A minibinder against a DUF1496 domain-containing protein

The starting design is a helical minibinder of 81 residues that lays its third and fourth helices against a DUF1496 domain-containing protein from Enterobacterales.

Target sequence: MNKKLKLTLGLSLSLLAINAYAVTWDELETVKTSEGFSPFEGCNESISCELLAEEGRYSVVQTQLGRDCESGGIWVVNAKNKQAVFMPKMTNCDFDIEKNAVVIYPQQGYANIYQGSTNATPSISEVELP

Starting binder: SVEELKEKALEIVKDYPSLKKIVEEFIEKLKKSKDVSELMKEFLKFLSDLEEEAEKVGLEKKSLLKVEEHVFIALYIVYNQ

Modelled complex:
Amino acid sequence: MNKKLKLTLGLSLSLLAINAYAVTWDELETVKTSEGFSPFEGCNESISCELLAEEGRYSVVQTQLGRDCESGGIWVVNAKNKQAVFMPKMTNCDFDIEKNAVVIYPQQGYANIYQGSTNATPSISEVELP
Amino acid sequence: SVEELKEKALEIVKDYPSLKKIVEEFIEKLKKSKDVSELMKEFLKFLSDLEEEAEKVGLEKKSLLKVEEHVFIALYIVYNQ
């Protein structure tokens, strides 16, 4: 077996994998809750949506509920199995999510939100990764 | 639909009359309200009341999260109509 040939093919596949790794809003539109709701339908077309954190297959995404509710919906996403779960307690129209740290712990199986820019305080929201 | 989501939430808490009442009362507010800011404040109070009562009666955390998710989706549907 020619090892040089395997190495060349490996480099080509790595470049394709890097490009395919980036999540897009079109990919998020296929994501559903366990009950079949599609929280990201219309993201950045009819509603404002923002990617808050991304760690491999996992992300945390904010969906806007109208002009006056910037922190309307917060969702934890697994892009590989196309599932989302709701992060409760973060639905607050006056809440400034930019002042909080959003952290995904893939090995531990949770996503957390912390008050402030550090995980030195207790989390204010914690959701098991889907 | 809002009614399907209500029914799914109530099924989860069917054995807990106090949780059932909390869910039913919020869904009624949802049907009557047109004020998004007030509805979101009522939702946050609903989450707090539900979580406090769920701890008292021993509802499992995974079940609690599903109730909260169903009710939020109902809120989402009404608000974006």

From helix 4, the binder's Glu69 and Phe72 meet the target's strand residue Phe86, while Ile73 and Tyr76 rest against the target's loop residue Phe37. From helix 3, the binder's Met40 reaches the target's Leu65 and Cys93. Salt bridges form with the target's Glu35, Lys89 and Glu128.

All structures and outcomes here are computed, and only experiments could confirm them. Each mutant carries a replacement in the binder and is compared with the parent sequence, the best design up to that point.

1. What does Glu69Tyr, in helix 4, do to binding? Prediction: binding is greatly reduced. The parent's glutamate lies against the target's Thr33 and Phe86 and hydrogen-bonds to the Phe86 backbone. The tyrosine mutant has no reliable modelled placement on the target. A bulky ring probably cannot reproduce the carboxylate's fit against that strand.

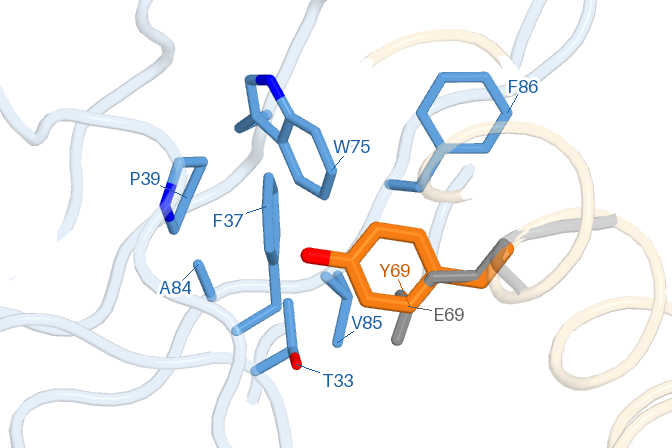
Glu69Tyr laid onto the parent's pose near the target's Thr33, Trp75 and Phe86, with the old side chain gray, the new one orange and target residues blue. Only one of the repeated predictions is pictured each time, with dashes for its possible hydrogen bonds; only those that persist from model to model count as bonds in the text.

2. How does the neighbouring Glu68Tyr fare? Prediction: here too, binding is greatly reduced. Glu68 rests against the target's Pro88, and aromatic rings often stack well on proline, yet no dependable complex emerges. The position may have little room for a ring, or may need its charge.

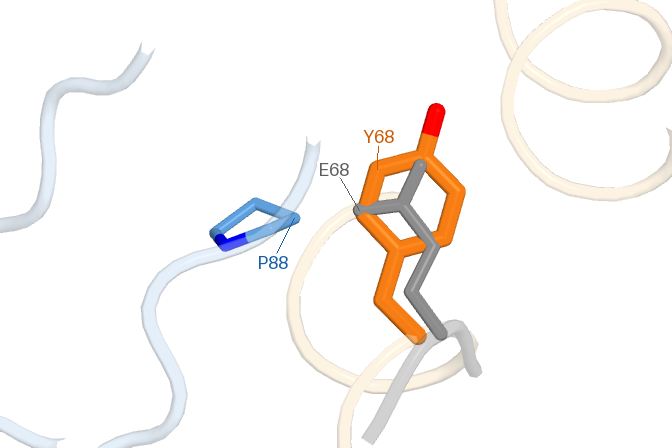
Glu68Tyr beside the target's Pro88.

3. What happens with Glu69Leu? Prediction: binding is sharply reduced, and the binder finds no convincing pose. Leucine is close to glutamate in size but cannot hydrogen-bond to the target's Phe86 backbone. Taken with the tyrosine mutant, this suggests that the position needs a well-placed polar group more than a hydrophobic surface.

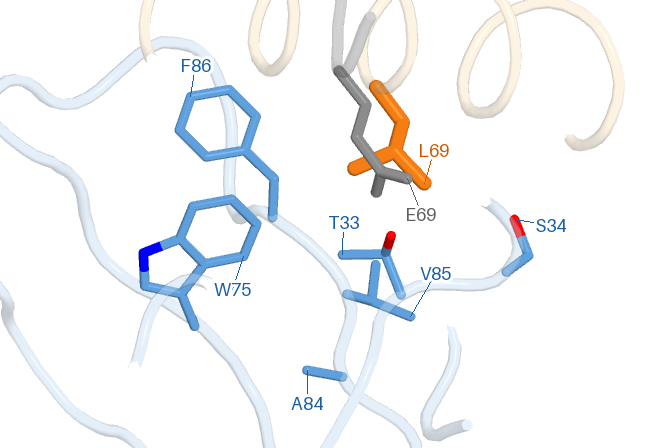
Glu69Leu among the target's Thr33, Val85 and Phe86.

4. What follows from Leu47Tyr, in helix 3? Prediction: binding is reduced. Leucine only grazes the target's Lys89, whereas tyrosine presses against both Pro88 and Lys89. Added contact does not explain the loss, though the larger ring might crowd this loop. The parent sequence keeps Leu47.

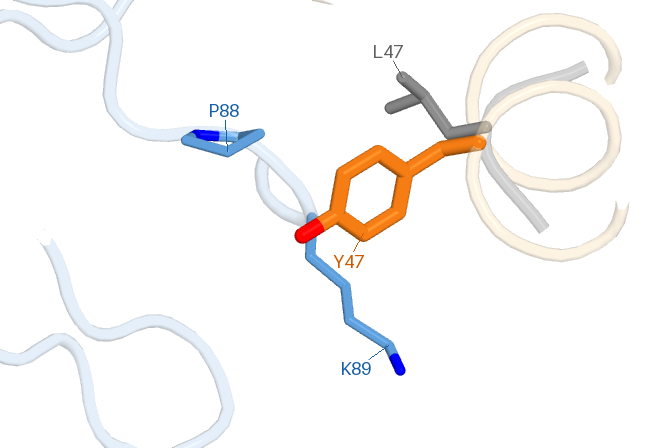
Leu47Tyr next to the target's Pro88 and Lys89.

5. Does Leu39Ile, also in helix 3, make a difference? Prediction: binding is improved, and this mutant becomes the parent sequence. Neither side chain keeps steady contact with the target, so the effect is presumably indirect, with isoleucine's earlier branch point adjusting how the helices sit.

Elsewhere, the binder's Val36 gains contact with the target's Cys69, and Tyr76 now leans on the target's Pro39 and hydrogen-bonds to its backbone. The binder's Glu68, Phe72 and Tyr79 lose their contacts with the target's Pro88, Gly72 and Gly66, respectively.

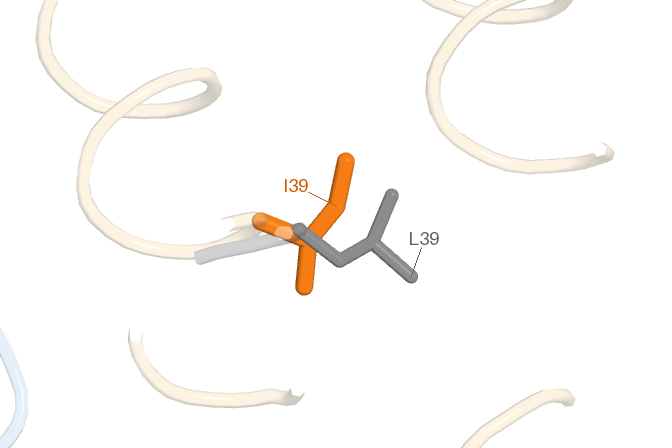
Leu39Ile, with no target residue close enough to be drawn.

6. What about Phe72Ile, in helix 4? Prediction: binding is greatly reduced. The binder's phenylalanine sits against the target's Gly73, Trp75 and Phe86, where glycine's lack of a side chain leaves space beside the aromatic rings. With isoleucine, the model cannot place the binder reliably. A short, branched side chain probably fills this space poorly.

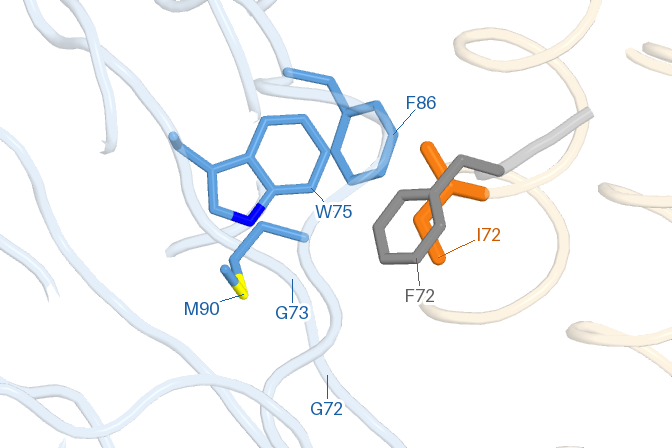
Phe72Ile amid the target's Gly72, Gly73, Trp75 and Phe86.

7. How does the design respond to Leu44Ser, in helix 3? Prediction: the replacement improves binding and joins Ile39 in the parent sequence. Leucine lies against the target's Lys89 and Asn92, while serine merely brushes Asn92. The contacts alone do not account for the gain, but a small polar side chain may suit this polar loop better than a bulky hydrophobic one.

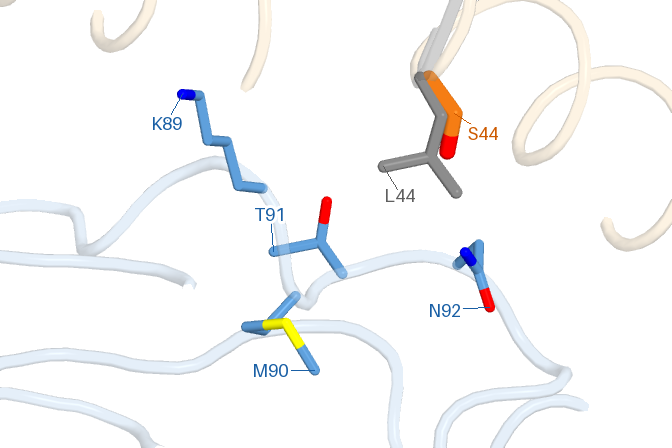
Leu44Ser beside the target's Lys89, Met90, Thr91 and Asn92.

8. Where does Phe72Leu leave the design? Prediction: binding is reduced, though not as severely as with isoleucine. Leucine still reaches the target's Trp75 and Phe86 but loses Gly72 and Gly73. The binder's Leu47 and Glu68 pick up the target's Phe86, and Ile73 picks up Thr33, while Tyr76 loses its hold on Pro39 and Ile77 leaves Phe37. Leucine seems to fill the site only partly, letting the binder shift.

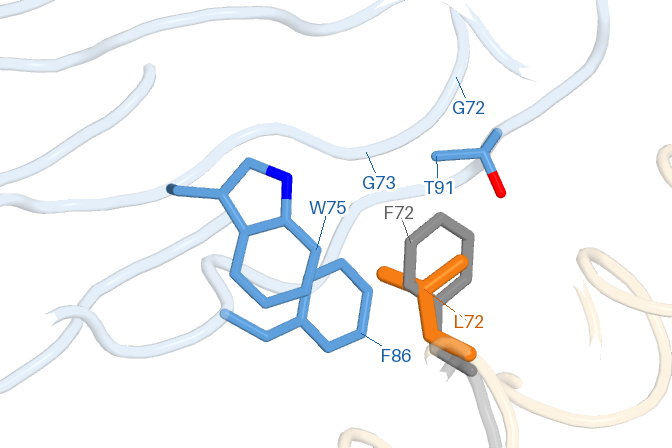
Phe72Leu near the target's Gly72, Gly73, Trp75 and Phe86.

9. And Phe72Glu? Prediction: binding is greatly reduced, with no credible bound arrangement. The replacement removes the ring that spans the target's Gly72, Gly73, Trp75 and Phe86. It also puts a charge at a largely nonpolar site, where a carboxylate would probably shed water with little compensation.

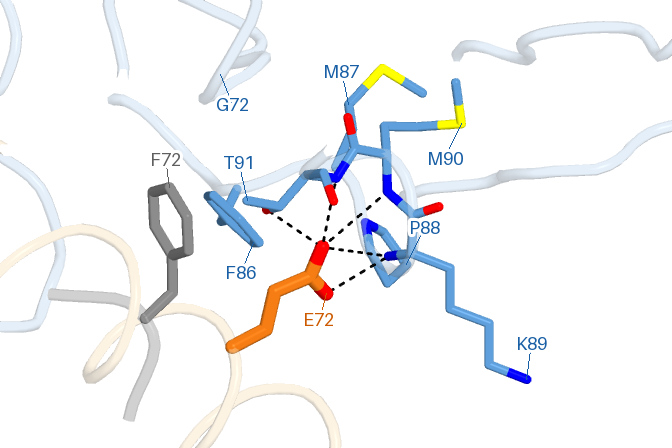
Phe72Glu with the target's Gly72, Phe86, Pro88 and Lys89.

10. What is the effect of Tyr76Phe, in helix 4? Prediction: binding is essentially unchanged, so the parent sequence keeps tyrosine. Tyr76 touches the target's Phe37, Pro39, Thr63, Leu65 and Trp75, and hydrogen-bonds to Thr63 and the Pro39 backbone. Phenylalanine retains only the packing with Phe37, Pro39 and Leu65. The ring therefore appears to matter more than the hydroxyl, whose bonds may simply replace those it would make with water.

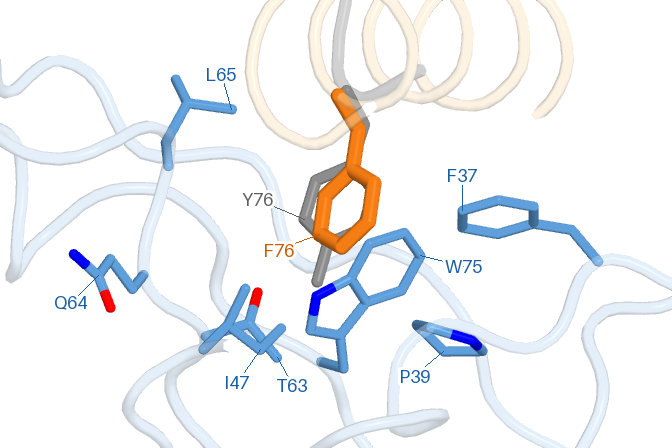
Tyr76Phe among the target's Phe37, Pro39, Thr63, Leu65 and Trp75.

11. What comes of Glu68Phe? Prediction: binding is strongly reduced. In this parent, Glu68 only skims the target's Phe86 and Pro88, yet the mutant yields no trustworthy pose. Such light contacts do not explain so large a loss. As with tyrosine, either the added ring or the missing charge could be responsible.

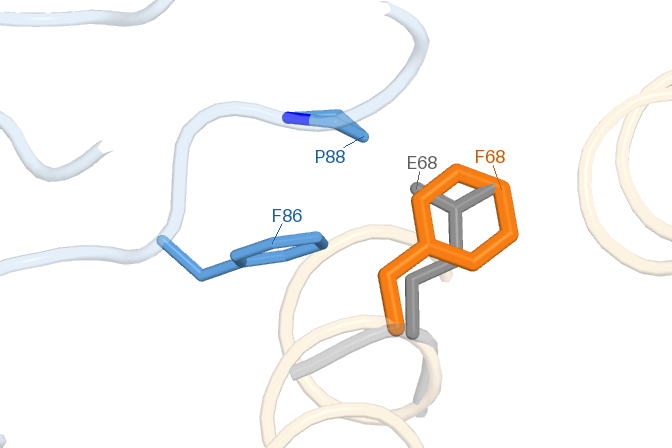
Glu68Phe laid onto the parent's pose beside the target's Phe86 and Pro88.

12. Does Lys41His, in helix 3, alter anything? Prediction: binding stays about the same, and Lys41 is retained. Lysine makes glancing contact with the target's Asp94, and histidine has no steady partner. Opposite charges in such loose contact probably contribute little.

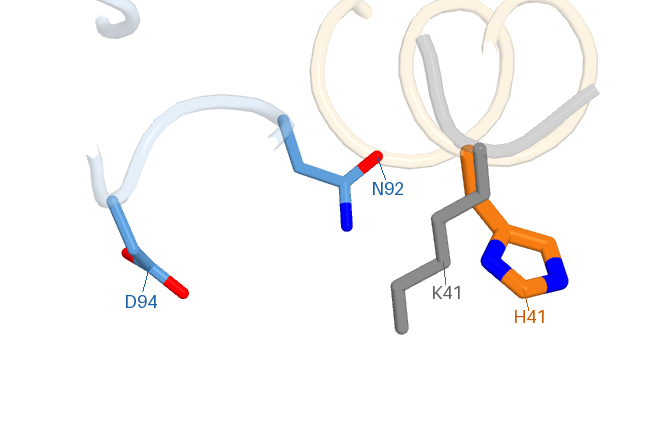
Lys41His near the target's Asn92 and Asp94.

13. How does Phe72Arg compare with the parent sequence? Prediction: binding is greatly reduced. Arginine can stack on aromatic rings, but here the phenylalanine's contacts with the target's Gly72, Gly73, Trp75 and Phe86 give way to an unresolved pose. Charges of either sign fare badly and aliphatic side chains also fall short, suggesting that the site favors a flat, uncharged ring.

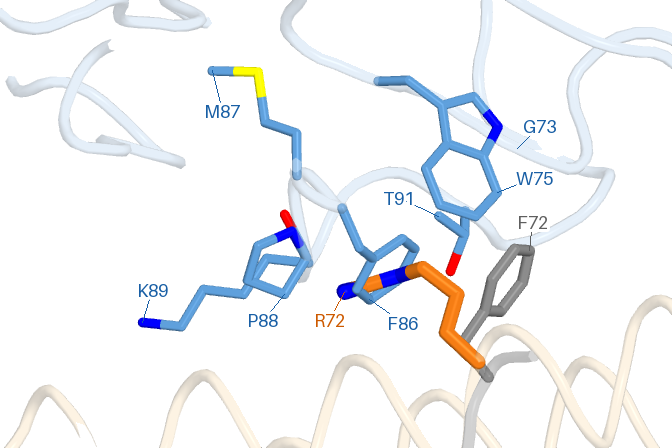
Phe72Arg laid onto the parent's pose near the target's Gly73, Trp75 and Phe86.

14. What does Tyr76Arg bring? Prediction: binding is reduced. Arginine keeps the contacts with the target's Pro39 and Leu65, including the Pro39 backbone hydrogen bond, but loses Phe37, Thr63 and Trp75. The binder's Ile77 also leaves Phe37, and Asn80 lets go of Leu65 and the Gln64 backbone. Since Phe76 is tolerated without hydrogen bonds, lost aromatic packing or the added charge is the likelier cause.

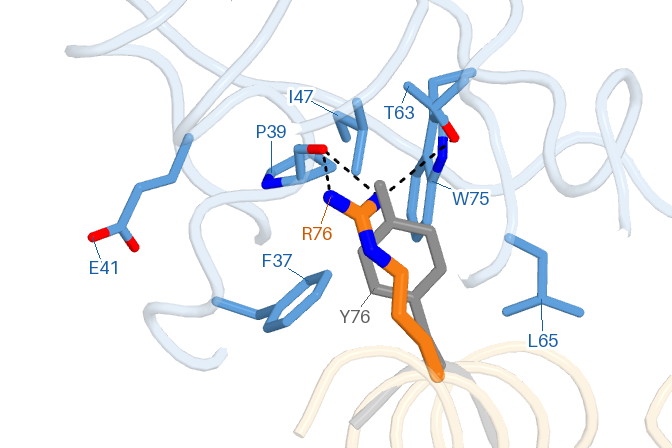
Tyr76Arg among the target's Phe37, Pro39, Leu65 and Trp75.

15. What happens with Leu75Phe, in helix 4? Prediction: this replacement reduces binding. Both side chains lie against the target's Leu65. The binder's Phe72 now touches Leu65 too, while Tyr76 loses its hydrogen bond to Thr63 and Ile77 loses Phe37. These changes offer no clear explanation, although a larger ring that finds no new partner may just nudge the helix aside.

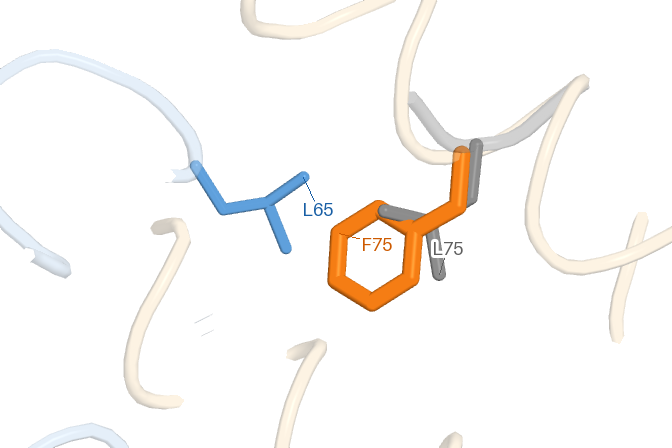
Leu75Phe against the target's Leu65.

16. How does Ser37Arg, in helix 3, turn out? Prediction: binding is improved, and the mutant becomes the parent sequence. Serine scarcely reaches the target's Cys93. Arginine extends along Asp68 and Cys93, hydrogen-bonds to the Asp68 backbone and forms a salt bridge with Asp94. Its length and positive charge appear well matched to these acidic loops. The gain comes even though the binder's Tyr76 parts from Thr63 and Ile77 from Phe37.

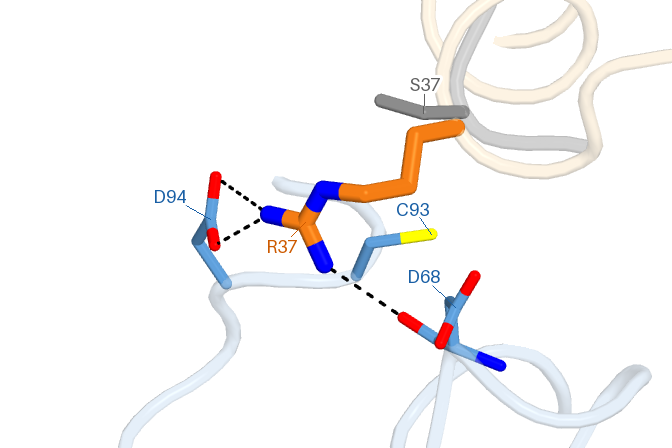
Ser37Arg with the target's Asp68, Cys93 and Asp94.

17. What does Asn80Gln do at the end of helix 4? Prediction: binding is reduced, so Asn80 stays. Asparagine hydrogen-bonds to the backbone of the target's Gln64 and Gly66 and rests against Leu65. Glutamine only grazes Glu41 and Leu65, probably because its extra methylene carries the amide out of position. The binder's Tyr76 regains Thr63 and Ile77 regains Phe37, evidently without making up the loss.

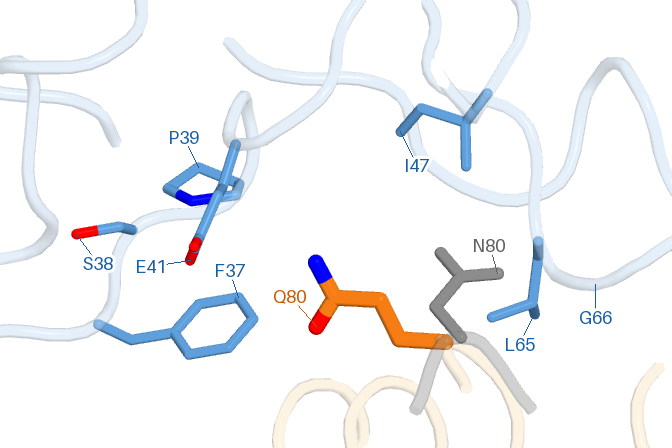
Asn80Gln near the target's Glu41, Leu65 and Gly66.

The best design overall is Ser37Arg + Leu39Ile + Leu44Ser. Its predicted binding is greatly improved over the start, and its interface is modelled with confidence.

Final binder: SVEELKEKALEIVKDYPSLKKIVEEFIEKLKKSKDVREIMKEFSKFLSDLEEEAEKVGLEKKSLLKVEEHVFIALYIVYNQ

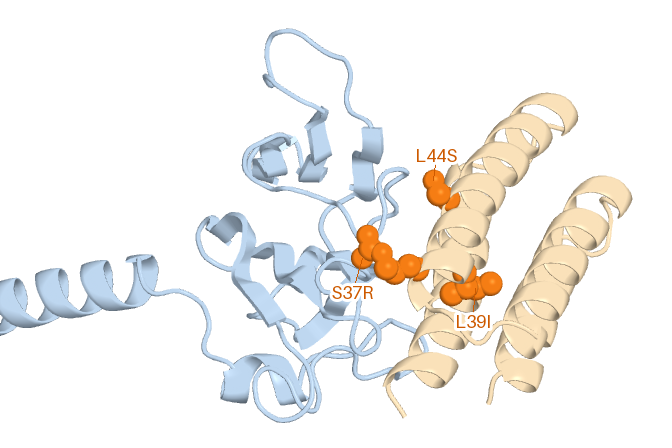
The whole final complex, with the target pale blue, the binder pale orange and the side chains that differ from the start as orange spheres.

What, then, does this target want from a binder? The predictions favor a helix 4 that presents aromatic rings. Phenylalanine at binder position 72 covers the target's Leu65, Gly72, Gly73, Trp75 and Phe86, and either tyrosine or phenylalanine at 76 meets Phe37, Pro39 and Leu65. Around these, they favor polar groups that reach the target's backbone: Glu69 for Phe86, and Asn80 for Gln64 and Gly66.

On helix 3, the predictions favor a long, positive side chain at 37, facing the target's Asp68 and Asp94, and a small polar one at 44, where serine hydrogen-bonds to the target's Met90 backbone in the final model. Isoleucine is preferred to leucine at 39, apparently for an indirect reason. The binder's Met40, Phe43 and Ile73 add hydrophobic contact, though no mutant tests them.

The replacements to avoid, as predicted, are charged or aliphatic side chains at 72, arginine at 76, leucine or tyrosine at 69, and the longer amide at 80. Aromatic rings at 47, 68 and 75 are also disfavored, so extra bulk around the central rings is best left out.